The surface this minibinder covers is a patch of helices and adjoining loops, where leucine, isoleucine and tyrosine side chains lie beside serines and asparagines. It belongs to the helix-turn-helix domain of an RpiR family protein from Bacillus.

Target sequence: MKSLYRILELEKDEISSSEKLILLTIAIYSDNKFIPFSITELENYSNLSRATVTRLVKQLEEKGFIEVQRNGTATNSYKVTL

Starting binder, 81 residues: MTPEEIDRTAAELAQSAKDDGDTELAFAFLLFRVQLALKVGDTEKARENLDEYKAYAEENGEERGASVPEAAKSWARAIAQ

Structure prediction before any mutation:
């Protein structure tokens, strides 16, 4: 649960509320491990559009808040790096 | 920070989204509260939070498409376990 706490402490100038939501969604399941998450699963758990989820994941990776493990044709895996 | 504090903060973020007119984000934080309750094993809280989500959806007259009902069914099944 420490990751959830750290994410909630981030200020609005560090991440947007939508970015915070995606980050929280990943963190609740990852427990400091890479966890496979399809974009479809992230859409379902966050209730955000596919385009929005894709954009937010890219932004979070660029900011260094997640690591993305790309597996060729397999589902990407994500880990919160806070 | 305790699970209760995390839940309260998420509720505040949901309310902030409602105040900003961002209904989609408000729904998303309400759904996060269900997920959190399930993660910590508080199935009664999860059911309460799911009911709040459903009430908000009814209040707004919004049909979020098939994916929202399927997600709710998935969590209802998890709550029953």
């Amino acid at each position: 649960m420490k990751s959830l706490y750290r994410i909630l402490e981030l200020e609005k100038d560090e991440i947007s509320s939508s970015e915070k939501l995606i980050l929280l969604t990943i963190a609740i399941y990852s427990d400091n491990k890479f966890i496979p998450f399809s974009i479809t699963e992230l859409e379902n758990y966050s209730n955000l559009s596919r385009a929005t989820v894709t954009r937010l994941v890219k932004q979070l990776e660029e900011k260094g808040f997640i690591e993305v493990q790309r597996n060729g044709t397999a589902t990407n895996s994500y880990k919160v790096t806070l | 920070m305790t699970p209760e504090e995390i839940d309260r903060t998420a509720a505040e973020l949901a309310q902030s989204a409602k105040d900003d007119g961002d209904t989609e984000l408000a729904f998303a934080f309400l759904l996060f509260r269900v997920q959190l309750a399930l993660k910590v094993g508080d199935t009664e809280k999860a059911r309460e939070n799911l009911d709040e989500y459903k009430a908000y959806a009814e209040e707004n007259g919004e049909e979020r498409g098939a994916s929202v009902p399927e997600a709710a069914k998935s969590w209802a099944r998890a709550i029953a376990q």

All structures and changes in binding are computed predictions, and none has been checked by experiment. Each variant is made from, and compared with, the best design so far, called the template.

Problem: Will Phe29 to Tyr with Trp75 to Phe let the modelled binder engage the target more strongly?

Solution: Yes, binding is predicted to be stronger, and both substitutions enter the template. In helix 2, the binder's Tyr29 still rests against target Leu21 but adds hydrogen bonds to target Ser17 and the backbone of Ser17 and Leu21. In helix 4, Phe75 meets target Tyr45 as tryptophan did. The new hydroxyl plausibly helps, though neither substitution is tested alone.

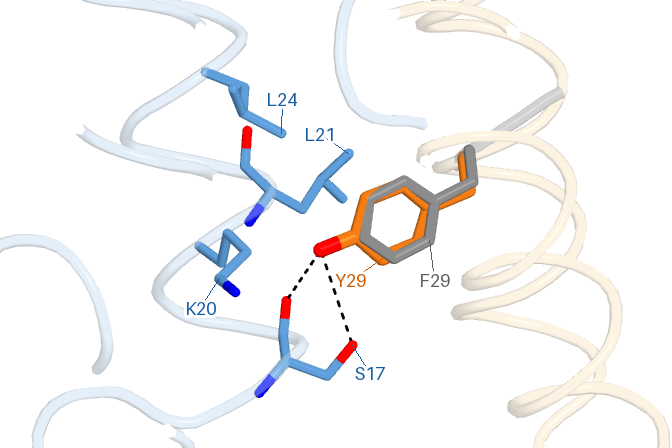
Phe29 to Tyr, with the old side chain gray, the new one orange, and target Ser17, Lys20, Leu21 and Leu24 blue. Only one of the repeated predictions is pictured each time, with dashes for its possible hydrogen bonds; the discussion ignores those that don't recur across predictions.

Problem: Is Arg64 to Met something I'd regret ordering?

Solution: Not really; predicted binding is about unchanged, and the template stays. This loop arginine lies against target Asn47 and Leu48 and hydrogen-bonds to their backbone. Methionine only grazes Asn47, while binder Val40 gains contact with target Met1. The arginine's bonds appear dispensable.

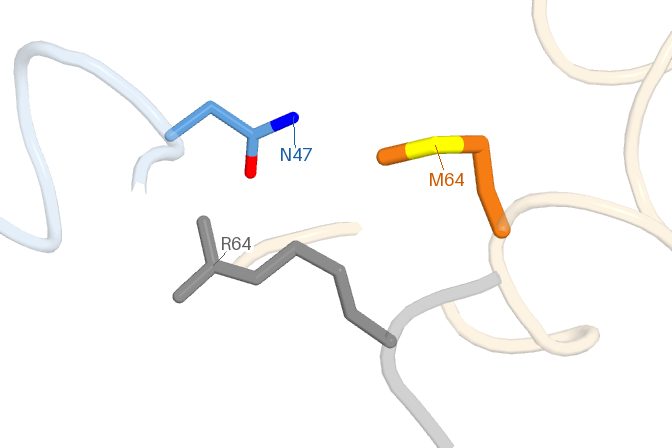
Arg64 to Met near target Asn47, with the old binder laid onto the new pose.

Problem: If Ala71 were changed to His, would you expect a stronger or weaker binder?

Solution: Neither; it is predicted to be comparable, so Ala71 stays. In helix 4, histidine trades alanine's contact with target Tyr45 for contact with target Asn44 and a hydrogen bond to its backbone, apparently an even exchange.

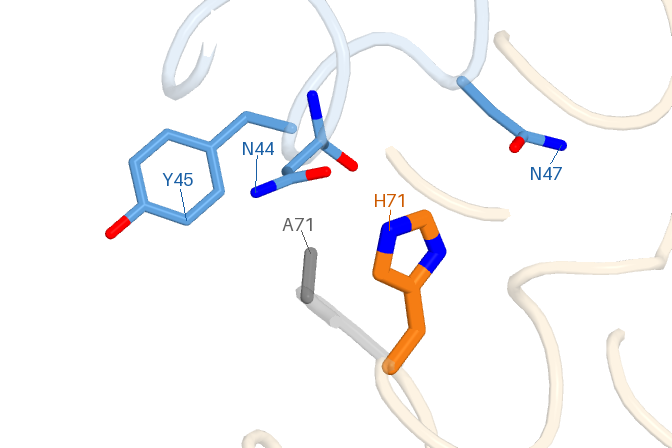
Ala71 to His beside target Asn44, Tyr45 and Asn47.

Problem: Phe27 to Leu: keep or toss?

Solution: Keep; predicted binding improves, and Leu27 joins the template. Both side chains at this helix 2 position merely brush target Asn47, so the local contacts do not explain the gain. Elsewhere, binder Phe32 now reaches target Leu4, which may reflect an indirect effect.

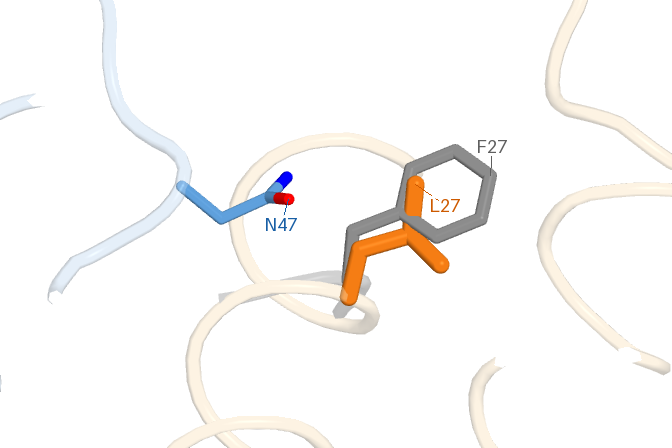
Phe27 to Leu beside target Asn47.

Problem: Assuming the Arg64 to Lys variant were built, would it be expected to beat the template?

Solution: Probably not; they come out even in prediction, and Arg64 stays. In this template the loop arginine only skims target Leu48 and Ser49. Lysine keeps the positive charge and has no lasting target contact, so little seems to be lost.

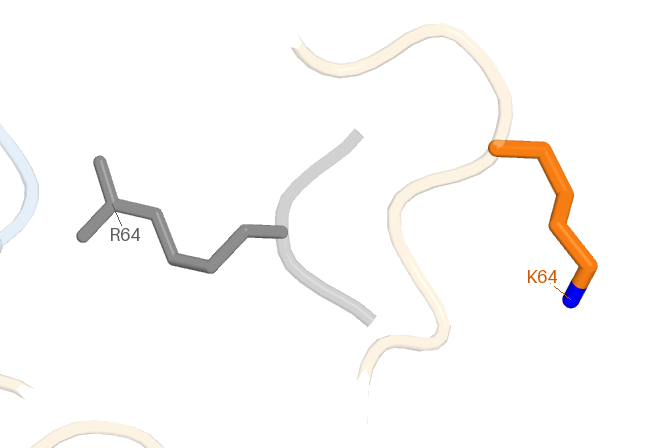
Arg64 to Lys, with the old binder laid onto the new pose and no target residue close enough to draw.

Problem: What is your verdict on Ala28 to Leu: a help, a hindrance, or neither?

Solution: A large hindrance to predicted binding, so it is dropped. Ala28 in helix 2 nestles against target Leu21 and Leu48. Leucine instead meets target Ser17 and Leu21, and the binder shifts. Binder Glu24 loses target Leu48, and new contacts, including a salt bridge from binder Asp22 to target Lys12, do not compensate. There is probably too little room for leucine.

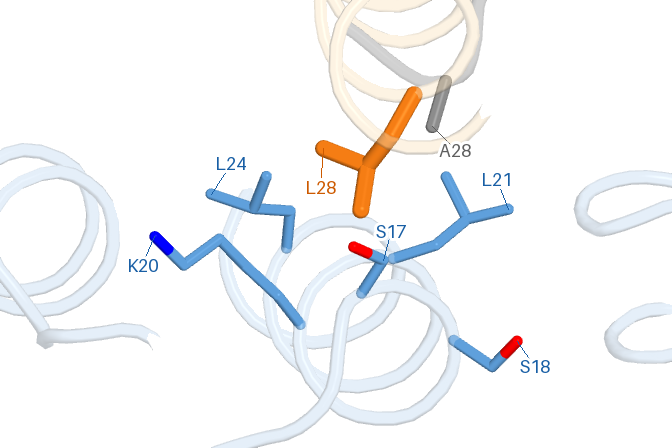
Ala28 to Leu near target Ser17, Leu21 and Leu24, with the old binder laid onto the new pose.

Problem: Will Tyr53 to Glu with Ala71 to Ile give a stronger predicted hold on the target?

Solution: No, the modelled hold is weaker, and neither is kept. Tyr53 in helix 3 touches and hydrogen-bonds to target Asn47, whereas glutamate makes no stable contact. Ala71 touches target Asn44 and Tyr45; isoleucine retains only Tyr45, which binder Phe75 now loses. Crowding around that tyrosine or the added charge could contribute, but the two cannot be separated.

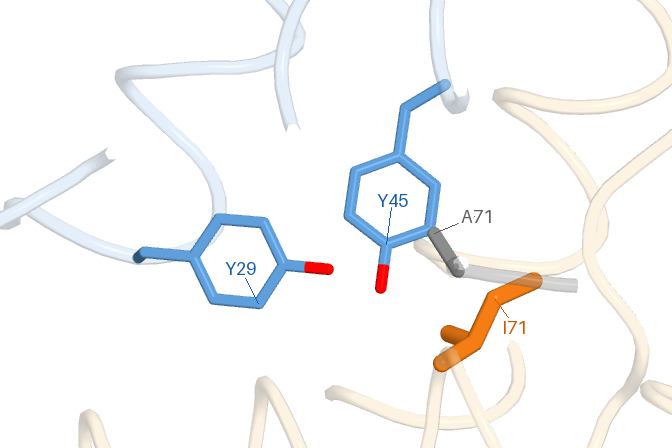
Ala71 to Ile near target Tyr29 and Tyr45, with the old binder laid onto the new pose.

Problem: Would I regret ordering Gln35 to Val?

Solution: Probably; predicted binding gets far worse, so Gln35 stays. From helix 2, glutamine hydrogen-bonds to the target's Tyr29 and to the backbone of target Tyr45. Valine lies against target Ile28 and Tyr29 but can form neither bond, a likely cause of the drop. Binder Tyr53 also loses its bond to target Asn47.

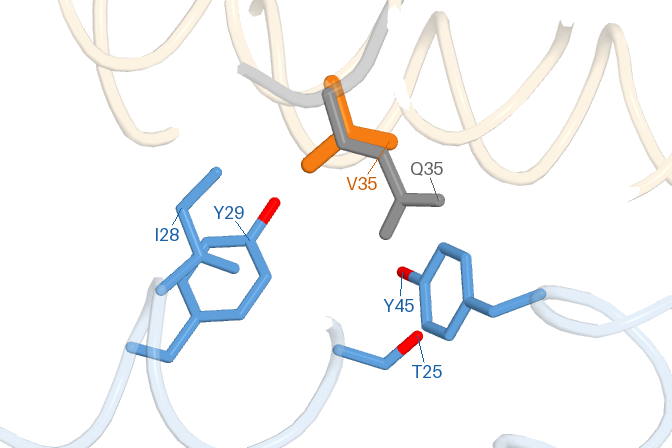
Gln35 to Val among target Thr25, Ile28, Tyr29 and Tyr45.

Problem: If Leu13 to Ala and Leu31 to Ser were made together, would you predict a stronger or weaker binder?

Solution: Far weaker, by prediction, and both leucines stay. Leu13 in helix 1 lightly touches target Leu8, Ser17 and Lys20, which alanine no longer does. Leu31 in helix 2 presses on target Tyr45, while serine hydrogen-bonds to that residue's backbone. Binder Leu25, Tyr29 and Gln35 lose contacts too. Removing hydrophobic bulk may loosen the interface, though either substitution could be responsible.

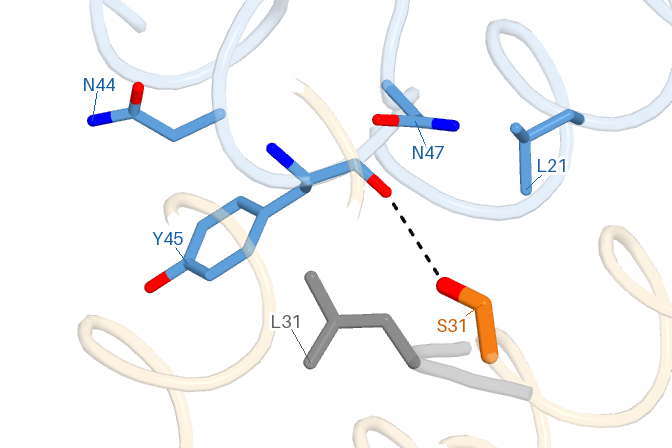
Leu31 to Ser among target Leu21, Asn44, Tyr45 and Asn47.

Problem: Ala28 to Gly: keep or toss?

Solution: Keep; computed binding improves, and Gly28 enters the template. Alanine's packing against target Leu21 and Leu48 gives way to faint contact with Leu21, Ser46 and Asn47. However, target Asn47 gains a hydrogen bond from the backbone of binder Glu24 and contact with binder Leu27. Glycine usually costs helix stability, but here it may let helix 2 settle closer to the target loop.

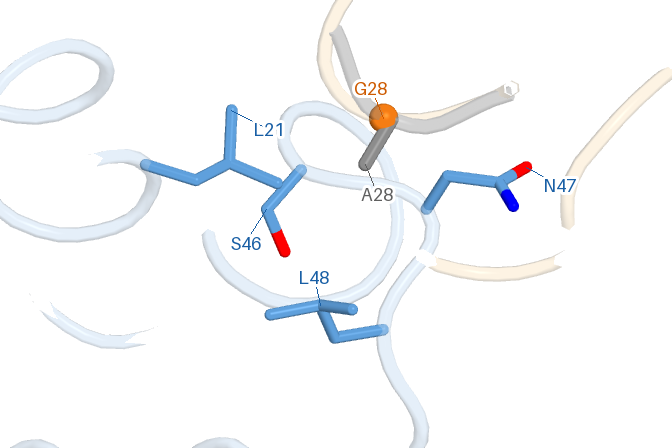
Ala28 to Gly among target Leu21, Ser46, Asn47 and Leu48.

Problem: If built, would the Glu63 to Asp variant be expected to outdo the template?

Solution: Probably not; predicted binding is level, and Glu63 stays. Neither acid at this loop position keeps in contact with the target, so shortening the side chain presumably matters little.

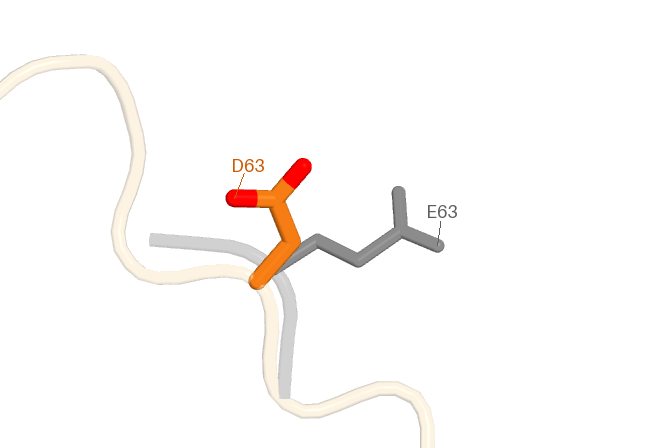
Glu63 to Asp, with no target residue close enough to draw.

Problem: Could you give me your verdict on Leu13 to Ile: help, hindrance, or neither?

Solution: Neither, really, for predicted binding, and Leu13 stays. Both isomers sit at the fringe of target Leu8, Ser17 and Lys20. Binder Leu25 loses contact with target Leu21 at no evident cost.

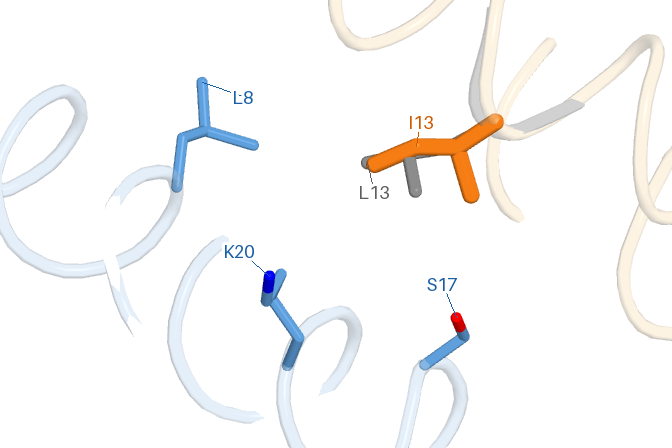
Leu13 to Ile beside target Leu8, Ser17 and Lys20.

Problem: Will Leu25 to Thr with Lys39 to Asp let the modelled binder engage more strongly?

Solution: No, about as strongly in prediction, and the template stands. Both sit in helix 2. Threonine keeps leucine's contacts with target Ser17 and Ser18 but loses Leu21. Aspartate still touches target Ile28, without lysine's bond to its backbone or contact with target Met1. These positions seem tolerant, unless opposing effects cancel.

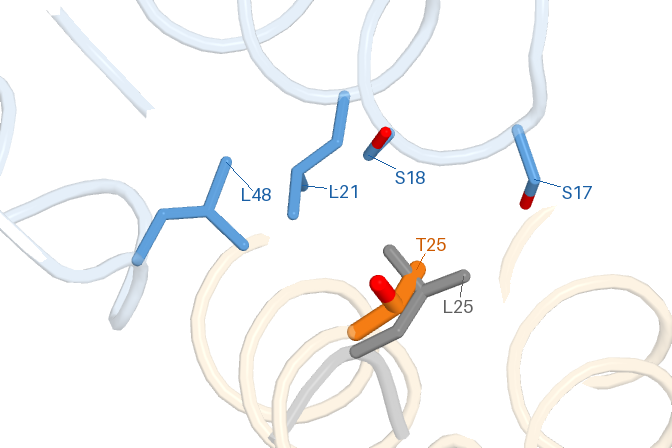
Leu25 to Thr among target Ser17, Ser18, Leu21 and Leu48.

Problem: Is Glu24 to Met an order I'd regret?

Solution: Not really; predicted binding holds steady, and Glu24 stays. Methionine at this helix 2 position gives up contact with target Leu48 and a bond to the backbone of target Ser49, leaning on target Asn47 instead. The binder's backbone hydrogen bond to Asn47 survives, which may explain the tolerance.

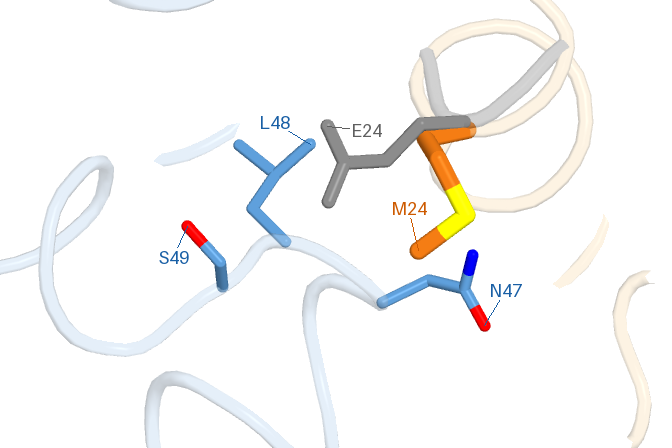
Glu24 to Met beside target Asn47, Leu48 and Ser49.

Problem: If Ser74 were changed to Ile, would you expect the result to be stronger or weaker?

Solution: Far stronger, as predicted, and Ile74 joins the template. Serine in helix 4 scarcely reaches target Tyr45, whereas isoleucine sits against both Asn44 and Tyr45. A larger, nonpolar side chain probably covers the aromatic ring better. Binder Leu36 also gains contact with target Met1.

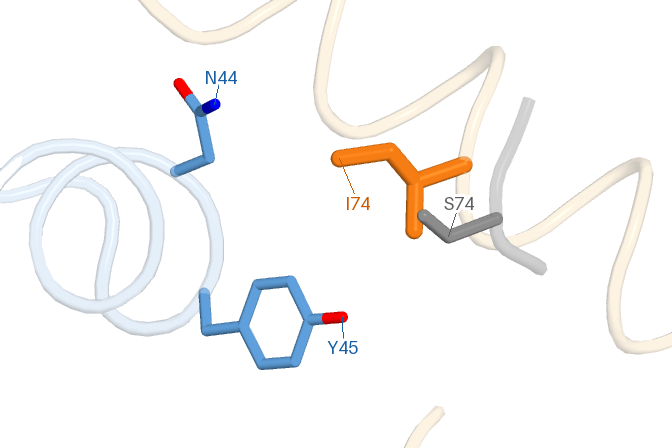
Ser74 to Ile beside target Asn44 and Tyr45.

Problem: Tyr53 to Phe: keep or toss?

Solution: Either; modelled binding is essentially unaffected, and the template retains Tyr53. Without the hydroxyl, this helix 3 residue loses both its hydrogen bond and its packing with target Asn47. Losing those contacts alone therefore seems unlikely to explain the earlier setback of Tyr53 to Glu with Ala71 to Ile.

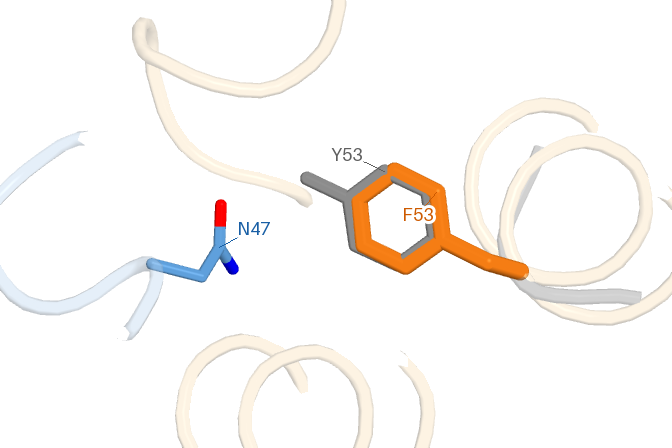
Tyr53 to Phe beside target Asn47.

Problem: Assuming a variant with Leu31 to Phe and Gln35 to Glu were built, would you expect it to beat the template?

Solution: Probably not; it is predicted to fall far short, and neither is kept. Phenylalanine meets target Tyr45 as leucine does. Glutamate preserves the bond to target Tyr29 but loses the one to the Tyr45 backbone, plausibly because it lacks glutamine's amide donor. Binder Glu24 and Leu36 also lose contacts. The bulkier ring may share the blame.

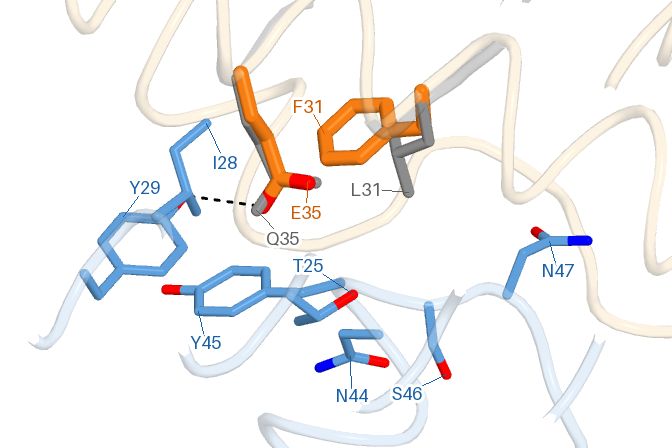
Gln35 to Glu and Leu31 to Phe near target Ile28, Tyr29, Tyr45 and Asn47.

The best design overall carries Phe27 to Leu, Ala28 to Gly, Phe29 to Tyr, Ser74 to Ile and Trp75 to Phe. It is predicted to bind far better than the start, with a confidently modelled interface.

Final sequence: MTPEEIDRTAAELAQSAKDDGDTELALGYLLFRVQLALKVGDTEKARENLDEYKAYAEENGEERGASVPEAAKIFARAIAQ

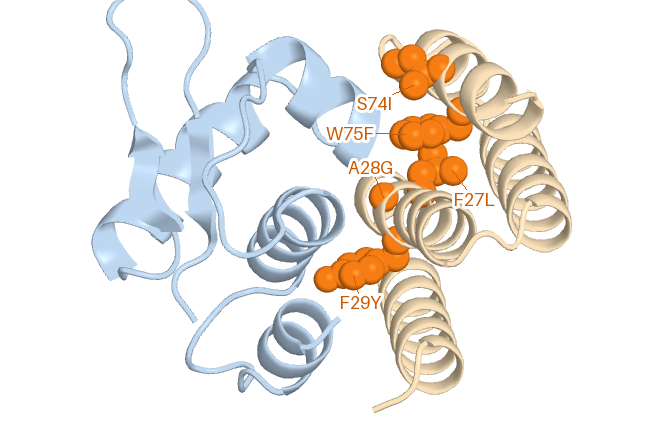
The whole final complex, with the target pale blue, the binder pale orange and side chains that differ from the start as orange spheres.

The predictions favor a binder whose helix 2 lies close against this target. That means glycine at binder position 28, leucine over phenylalanine at 27, and glutamine at 35 to link target Tyr29 with the backbone of target Tyr45. They also favor nonpolar cover for Tyr45, supplied by binder Leu31, Phe75 and Ile74, the last giving a large gain by itself. Binder Tyr29, favored together with Phe75, adds hydrogen bonds at target Ser17 and Leu21, while the unvaried binder Phe32 covers target Leu4, Leu24 and Ile28.

Binder positions 24, 25, 39, 63 and 64 tolerate the substitutions tried. The predictions argue against bulk at 28 and valine at 35. They also disfavor three pairs whose members are not tested separately: Ala13 with Ser31, Phe31 with Glu35, and Glu53 with Ile71.